Scientist: The target is a bacterial oxidative damage protection protein: MPEADPNRLVHCKKLDRELPGLAKPPFPTDLGKFVYENVSKEAWDLWLQESVRYINTYRVDLSSREGTEFMMKQLRIWLGLEEGEQAATAWTPPEE

The starting minibinder is: MSEKQFRKLVRAFLDDVKYFIDNGSYDEELLEVIGFHASLIDFNVKKNPRFAKIARRVIKEHN

The two are predicted to dock like this:
């Protein structure tokens, strides 16, 4: 849903480069504002791809409170806002 | 994402929106979940365009 704004560059915390950010926050909360200010559209798409992997690996029930809390926690860890190890997927090559 | 998982995602999104309307109050956690579900729906439709037809059917059948 959020499109890139090619006229608004952010310093993308995930890709460590100046890249086009989102045209608007993905949600109207402090977490959404953080993403708007610190995460590029490119990185946000990578997060969404990783979300699919988590859903498949852990059989996340997106209709449940437990499932949605799990996903939001993984997002916070991914953003560096929460301490913890990122959940493992079913099979993924080691990352540097 | 499987078609079954995607249908479940769309239904969850609609249920959450309905709950928000019915109960009226600004709720940060619910708005984050709604926004996440919306982003994920959009992402999957862009990756697999036939999911748009699936989403429309779920919307029609919801209620």
């Amino acid at each position: 849903m959020p499109e890139a704004d090619p006229n608004r560059l952010v310093h993308c915390k995930k890709l460590d480069r100046e890249l086009p950010g989102l045209a608007k926050p993905p949600f109207p909360t402090d977490l959404g504002k953080f993403v708007y200010e610190n995460v590029s559209k490119e990185a946000w798409d990578l997060w969404l791809q990783e979300s699919v992997r988590y859903i498949n690996t852990y059989r996340v029930d997106l209709s449940s409170r437990e499932g949605t809390e799990f996903m939001m926690k993984q997002l916070r860890i991914w953003l560096g806002l929460e301490e913890g190890e990122q959940a493992a997927t079913a099979w993924t090559p080691p990352e540097e | 994402m499987s078609e079954k998982q995607f249908r479940k995602l769309v239904r969850a999104f609609l249920d959450d929106v309905k709950y928000f309307i019915d109960n009226g109050s600004y709720d940060e956690e619910l708005l984050e979940v709604i926004g996440f579900h919306a982003s994920l729906i959009d992402f999957n439709v862009k990756k697999n365009p036939r999911f748009a037809k699936i989403a429309r059917r779920v919307i029609k059948e919801h209620n």

All structures and binding outcomes here are computed predictions, not measurements.

The first round puts E28T/S39M into the binder. Stronger binder, weaker binder, or no change?

Colleague: Weaker, as predicted, so the start remains our reference. Both mutations lie in the second helix. Position 28 still meets target T29, while M39 trades serine's contact with target L48 for P2, P26, F27 and W44. Binder F36 also loses target W47. That disturbance may matter, but neither mutation can be blamed alone.

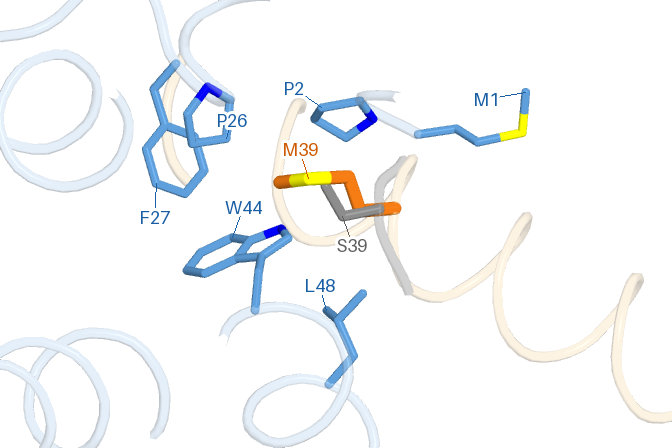
S39M near target P26, F27, W44 and L48, with the old side chain gray, the new one orange and target residues blue. Each close-up shows one of several predicted models, with close polar atoms joined by dashes; the text counts only contacts that most of the models share.

Scientist: With D16H/S39H, is binding increased, decreased, or unchanged?

Colleague: Predicted binding is increased, and this becomes the reference. H39 keeps target L48, adds P26 and W44, and hydrogen-bonds to W44, using a ring that offers both a flat face and polar nitrogens. In the first helix, H16 grazes target L62, S63 and T68, where aspartate had no stable partner. Binder F36 gains target L48 and binder H37 settles against target L62, though binder M1 leaves target I55. Either mutation could supply the benefit.

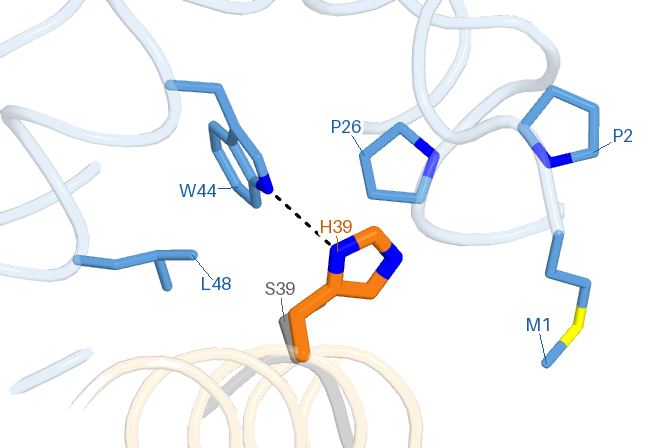
S39H beside target P26, W44 and L48.

Scientist: Does K47Q raise, lower, or preserve binding?

Colleague: It roughly preserves computed binding, and the reference stays. This second-helix lysine only brushes target Q49, and glutamine finds no lasting partner, so little seems to be at stake.

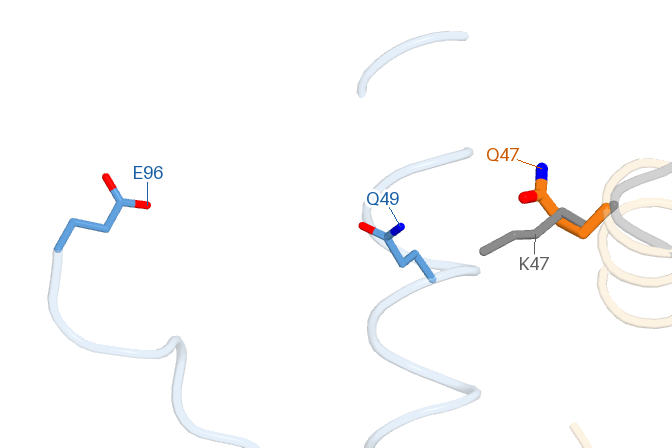
K47Q with target Q49 and E96.

Scientist: Where does G35I/H39I fall: stronger, weaker, or no change?

Colleague: Weaker in the prediction, so it is dropped. Binder G35 only skims target P26 and F27, whereas isoleucine rests against F27 and P28. I39 keeps target L48 but gives up P26 and W44, hydrogen bond included, and binder F36 loses target W47 and L48. The branched side chains may shift how the helix sits.

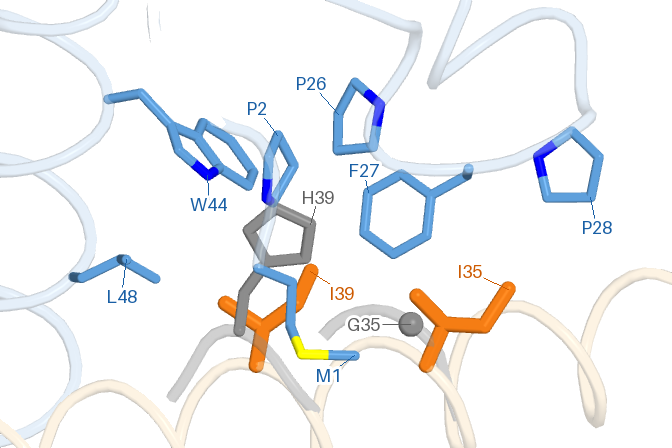
G35I and H39I among target P26, F27, P28, W44 and L48.

Scientist: How would you classify the effect of E28P/H39S?

Colleague: Modelled binding is essentially unchanged, and the reference stands. Proline retains only a faint touch on target T29. Serine keeps target L48 without P26 or W44, while binder Y26 gains a hydrogen bond to the backbone of target P28. Either that compensates, or H39 matters less than its contacts suggest.

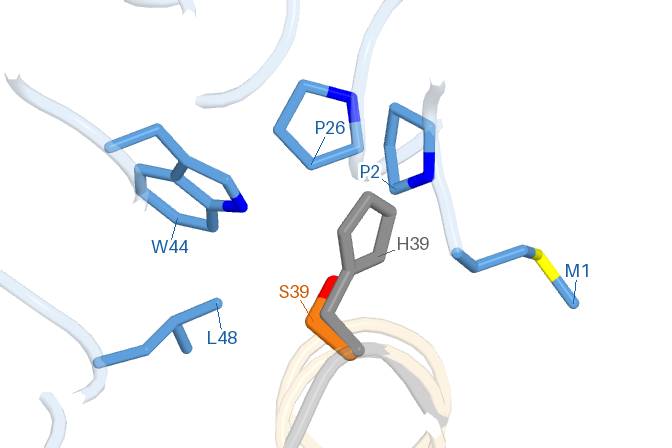
H39S near target P26, W44 and L48.

Scientist: Is binding raised, lowered, or preserved by E32M/H39L?

Colleague: Lowered sharply, by prediction, and neither mutation is kept. In the reference, binder E32 lies against target F27, T29 and L31 and hydrogen-bonds to T29, while H39 bonds to target W44. Neither replacement side chain can make those bonds in the same way, but the variant cannot be placed reliably on the target, so its contacts offer no explanation.

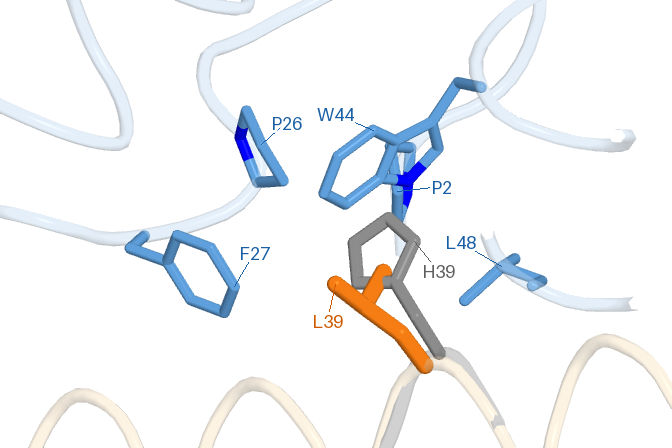
H39L with target P26, F27, W44 and L48.

Scientist: Does L31A/N44L give a stronger binder, a weaker one, or no change?

Colleague: A stronger predicted binder, and both mutations join the reference. Alanine at binder position 31 touches target P28 as leucine did, and position 44, farther along the second helix, still only grazes target V52. Binder M1 regains target I55, while binder Q5 loses its hydrogen bond to target N56. These contacts don't clearly explain the gain.

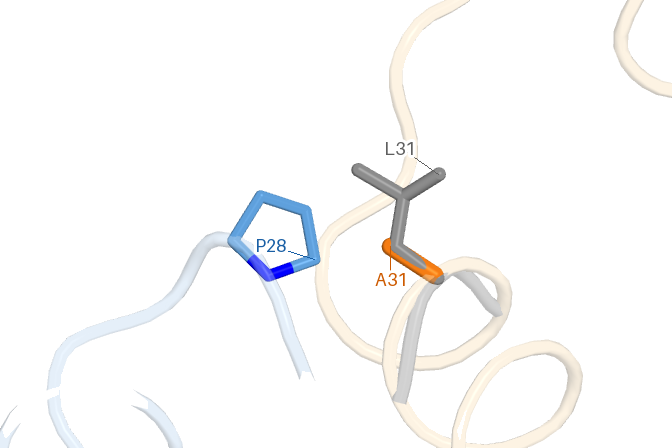
Binder L31A beside target P28.

Scientist: For H16L/E32L, is binding increased, decreased, or unchanged?

Colleague: Greatly decreased in the model, so the reference holds. L16 loses histidine's light touch on target S63. L32 keeps the hydrophobic target residues F27, L31 and M72 but loses T29 and its hydrogen bond. Binder E29 also loses its salt bridge to target R65, and H39 no longer rests on target W44. Position 32 may need a polar tip, though this pair doesn't isolate that.

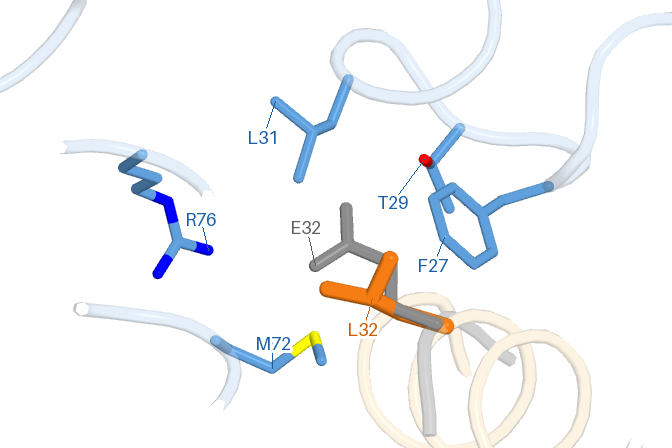
E32L among target F27, T29, L31 and M72.

Scientist: And F36W: does it raise, lower, or preserve binding?

Colleague: It lowers predicted binding greatly and is set aside. Binder F36, midway along the second helix, nestles among target W47, S51, M71 and M72. Tryptophan loses W47 and reaches target F27, I55 and L62, while binder H37 loses its hydrogen bond to the L62 backbone. The larger ring probably fits this mostly hydrophobic pocket poorly, despite its wider reach.

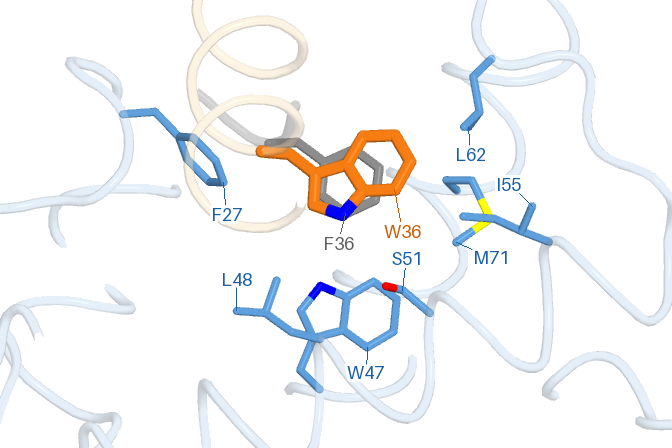
F36W with target F27, W47, S51, I55, L62 and M71.

Scientist: Which bin takes E28F: stronger, weaker, or no change?

Colleague: No real change is predicted, so E28 stays. Both side chains lean on target T29, and the ring finds no new partner. Glutamate's charge appears dispensable here.

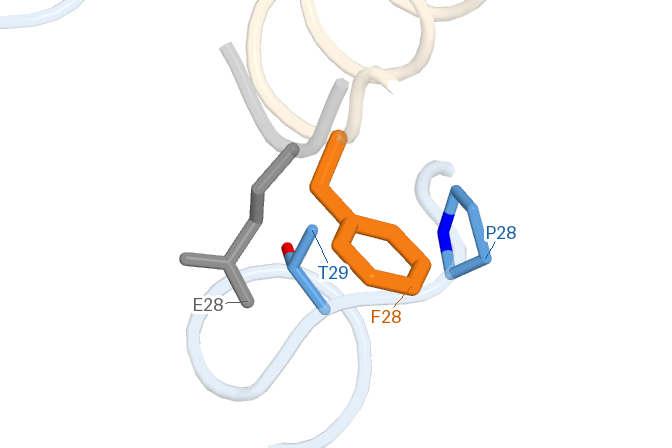
E28F beside target P28 and T29.

Scientist: How do you classify binding after E32D?

Colleague: Decreased, according to the prediction, so we keep glutamate. Aspartate preserves the charge, the hydrogen bond to target T29 and the contacts with target L31 and M72, but loses F27. It is one methylene shorter, which suggests that reach matters as well as polarity.

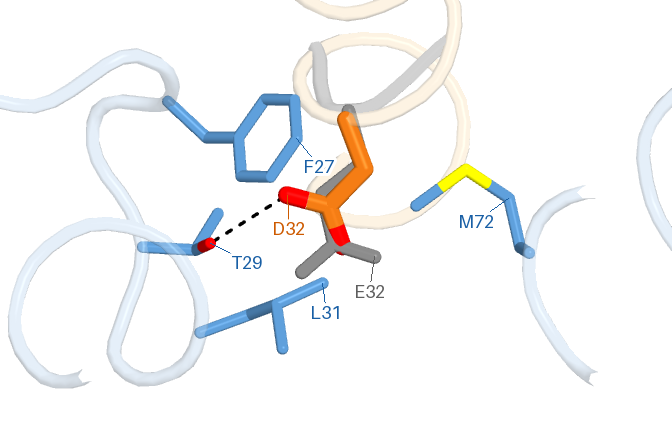
E32D near target F27, T29, L31 and M72.

Scientist: Does combining them as E32D/F36W raise, lower, or preserve binding?

Colleague: It lowers computed binding steeply, leaving the reference as it is. D32 still bonds to target T29 but loses target F27 and L31. W36 leaves target W47 and S51 for F27, I55 and L62, and binder H37 again loses its backbone partner. Shortening one side chain apparently doesn't accommodate enlarging its neighbour a turn away.

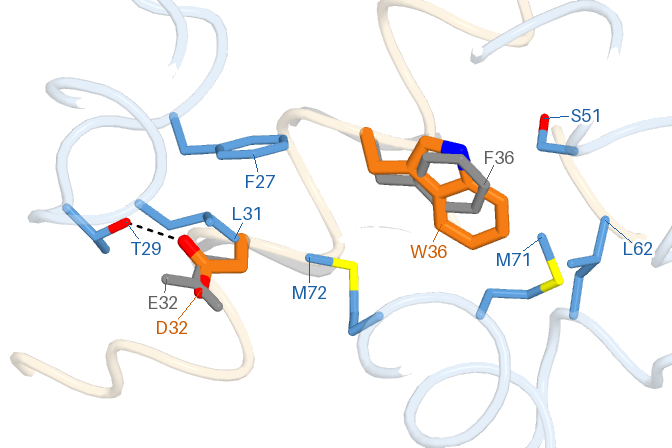
E32D and F36W among target F27, T29, L31, S51, L62 and M72.

Scientist: Is A12G stronger, weaker, or no different?

Colleague: Weaker, as modelled, so alanine remains. Its methyl group gives the first helix a contact with target S63, which glycine cannot maintain. Glycine also tends to destabilize helices, which may add to the cost.

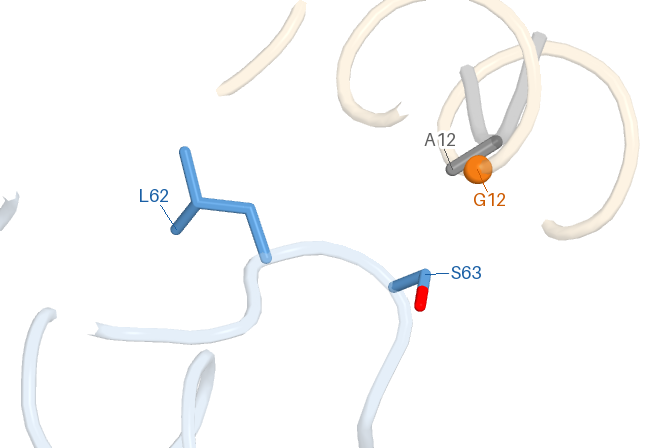
A12G beside target L62 and S63.

Scientist: Would you call binding increased, decreased, or unchanged with E32H/F43R?

Colleague: Predicted binding is decreased, and the pair is not carried forward. H32 keeps glutamate's partners, including the hydrogen bond to target T29. Later in that helix, R43 keeps phenylalanine's contacts with target L48 and Q49 but loses D45, despite their opposite charges. Losing either the aromatic ring or the acidic group could be responsible.

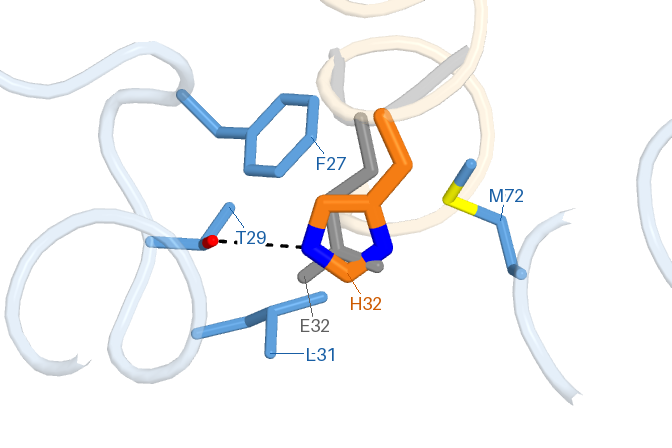
E32H with target F27, T29, L31 and M72.

Scientist: What does M1V/F36L do to binding: raise, lower, or preserve it?

Colleague: It is expected to lower it a great deal, so the reference is retained. At the binder's N-terminus, valine keeps the backbone hydrogen bond to target N56 but loses I55. L36 holds only target M72, giving up W47, S51 and M71. Leucine plausibly underfills the pocket, although M1V may share the cost.

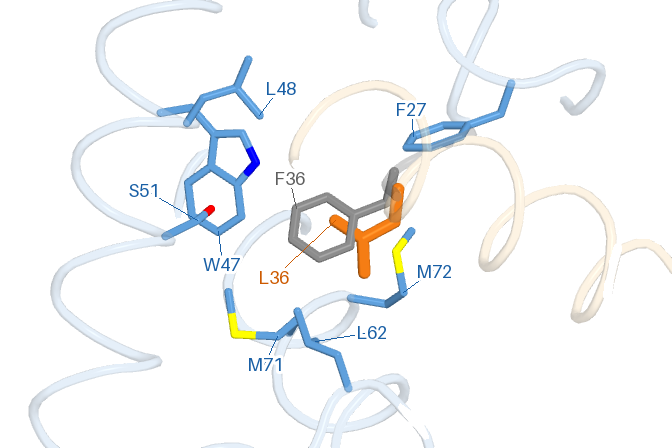
F36L among target W47, S51, M71 and M72.

Scientist: How does H39T/F43H sort: stronger, weaker, or no change?

Colleague: Weaker by prediction, and both are left behind. T39 still hydrogen-bonds to target W44 but lacks histidine's close fit against P26, W44 and L48. H43 keeps target L48 while losing D45 and Q49, and binder F36 loses target W47 and S51. Keeping the hydrogen bond seems insufficient when the surrounding contact thins.

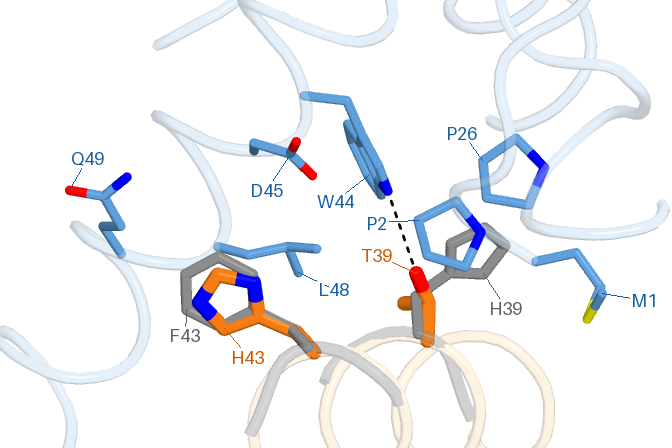
H39T and F43H near target P26, W44, D45, L48 and Q49.

Scientist: Does V33H leave binding increased, decreased, or unchanged?

Colleague: About unchanged in the model, so valine stays. From the second helix it touches target T68. Histidine adds target R65 and E69, with a hydrogen bond to E69, and binder H37 gains a bond to target T68. These polar contacts may only repay the cost of displacing water.

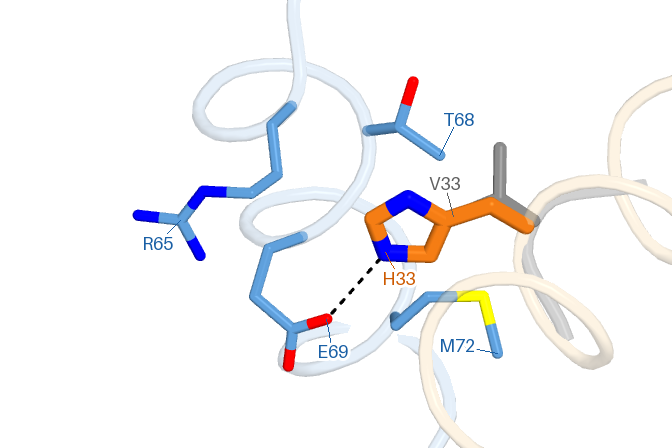
V33H with target R65, T68 and E69.

Scientist: Does H37L raise, lower, or preserve binding?

Colleague: It raises predicted binding and joins the reference. Leucine gives up histidine's hydrogen bond to the backbone of target L62 but stays against that hydrophobic residue. Binder H16 now bonds to that backbone, binder A12 reaches L62 too, and binder Q5 regains target N56. In exchange, binder L9 leaves L62, and the salt bridges from binder K8 and E29 to target D61 and R65 disappear. A nonpolar neighbour may suit L62 better when another residue satisfies its backbone.

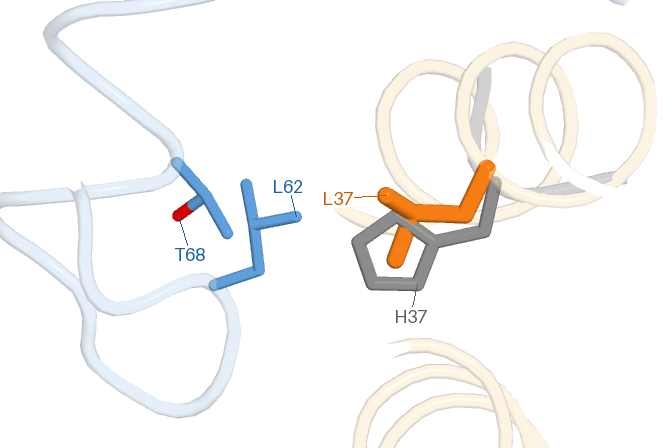
H37L beside target L62 and T68.

Scientist: Which design is best overall?

Colleague: The one carrying D16H/L31A/H37L/S39H/N44L. It is predicted to bind far better than the start, with a confidently modelled interface: MSEKQFRKLVRAFLDHVKYFIDNGSYDEELAEVIGFLAHLIDFLVKKNPRFAKIARRVIKEHN

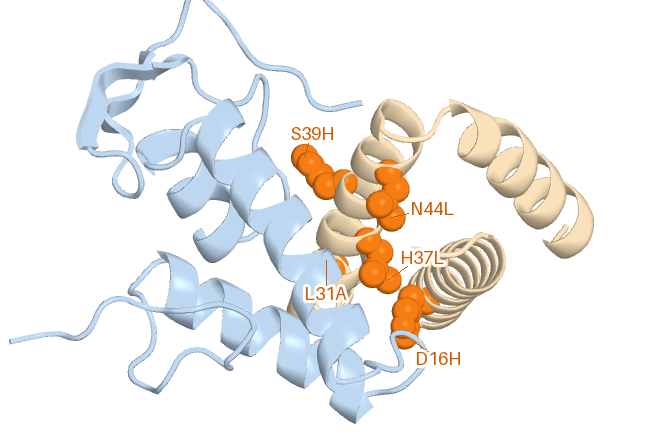
The whole final complex, with the target pale blue, the binder pale orange and side chains that differ from the start as orange spheres.

Scientist: So what does this target want from a binder?

Colleague: The predictions favor an interface carried mainly by the second helix. At binder position 36 they prefer phenylalanine, sized for the pocket around target W47, S51, M71 and M72. At 32 they prefer glutamate, which both reaches target F27 and hydrogen-bonds to T29. Around target L62 and S63 they favor hydrophobic leucine at 37, supported from the first helix by alanine at 12 and possibly histidine at 16.

Histidine at 39 against target W44 and phenylalanine at 43 against target L48 and Q49 also look suitable, but that evidence comes from paired mutations, and serine at 39 holds level in one pair. Binder A31 and L44 are likewise supported only together. Positions 28, 33 and 47 tolerate the single mutations tried.

The predictions argue against tryptophan at 36, aspartate at 32 and glycine at 12. With less certainty about the cause, they also argue against leucine at 36 and purely hydrophobic side chains at 32 or 39. They favor side chains that fit their site over those that merely touch more of the target.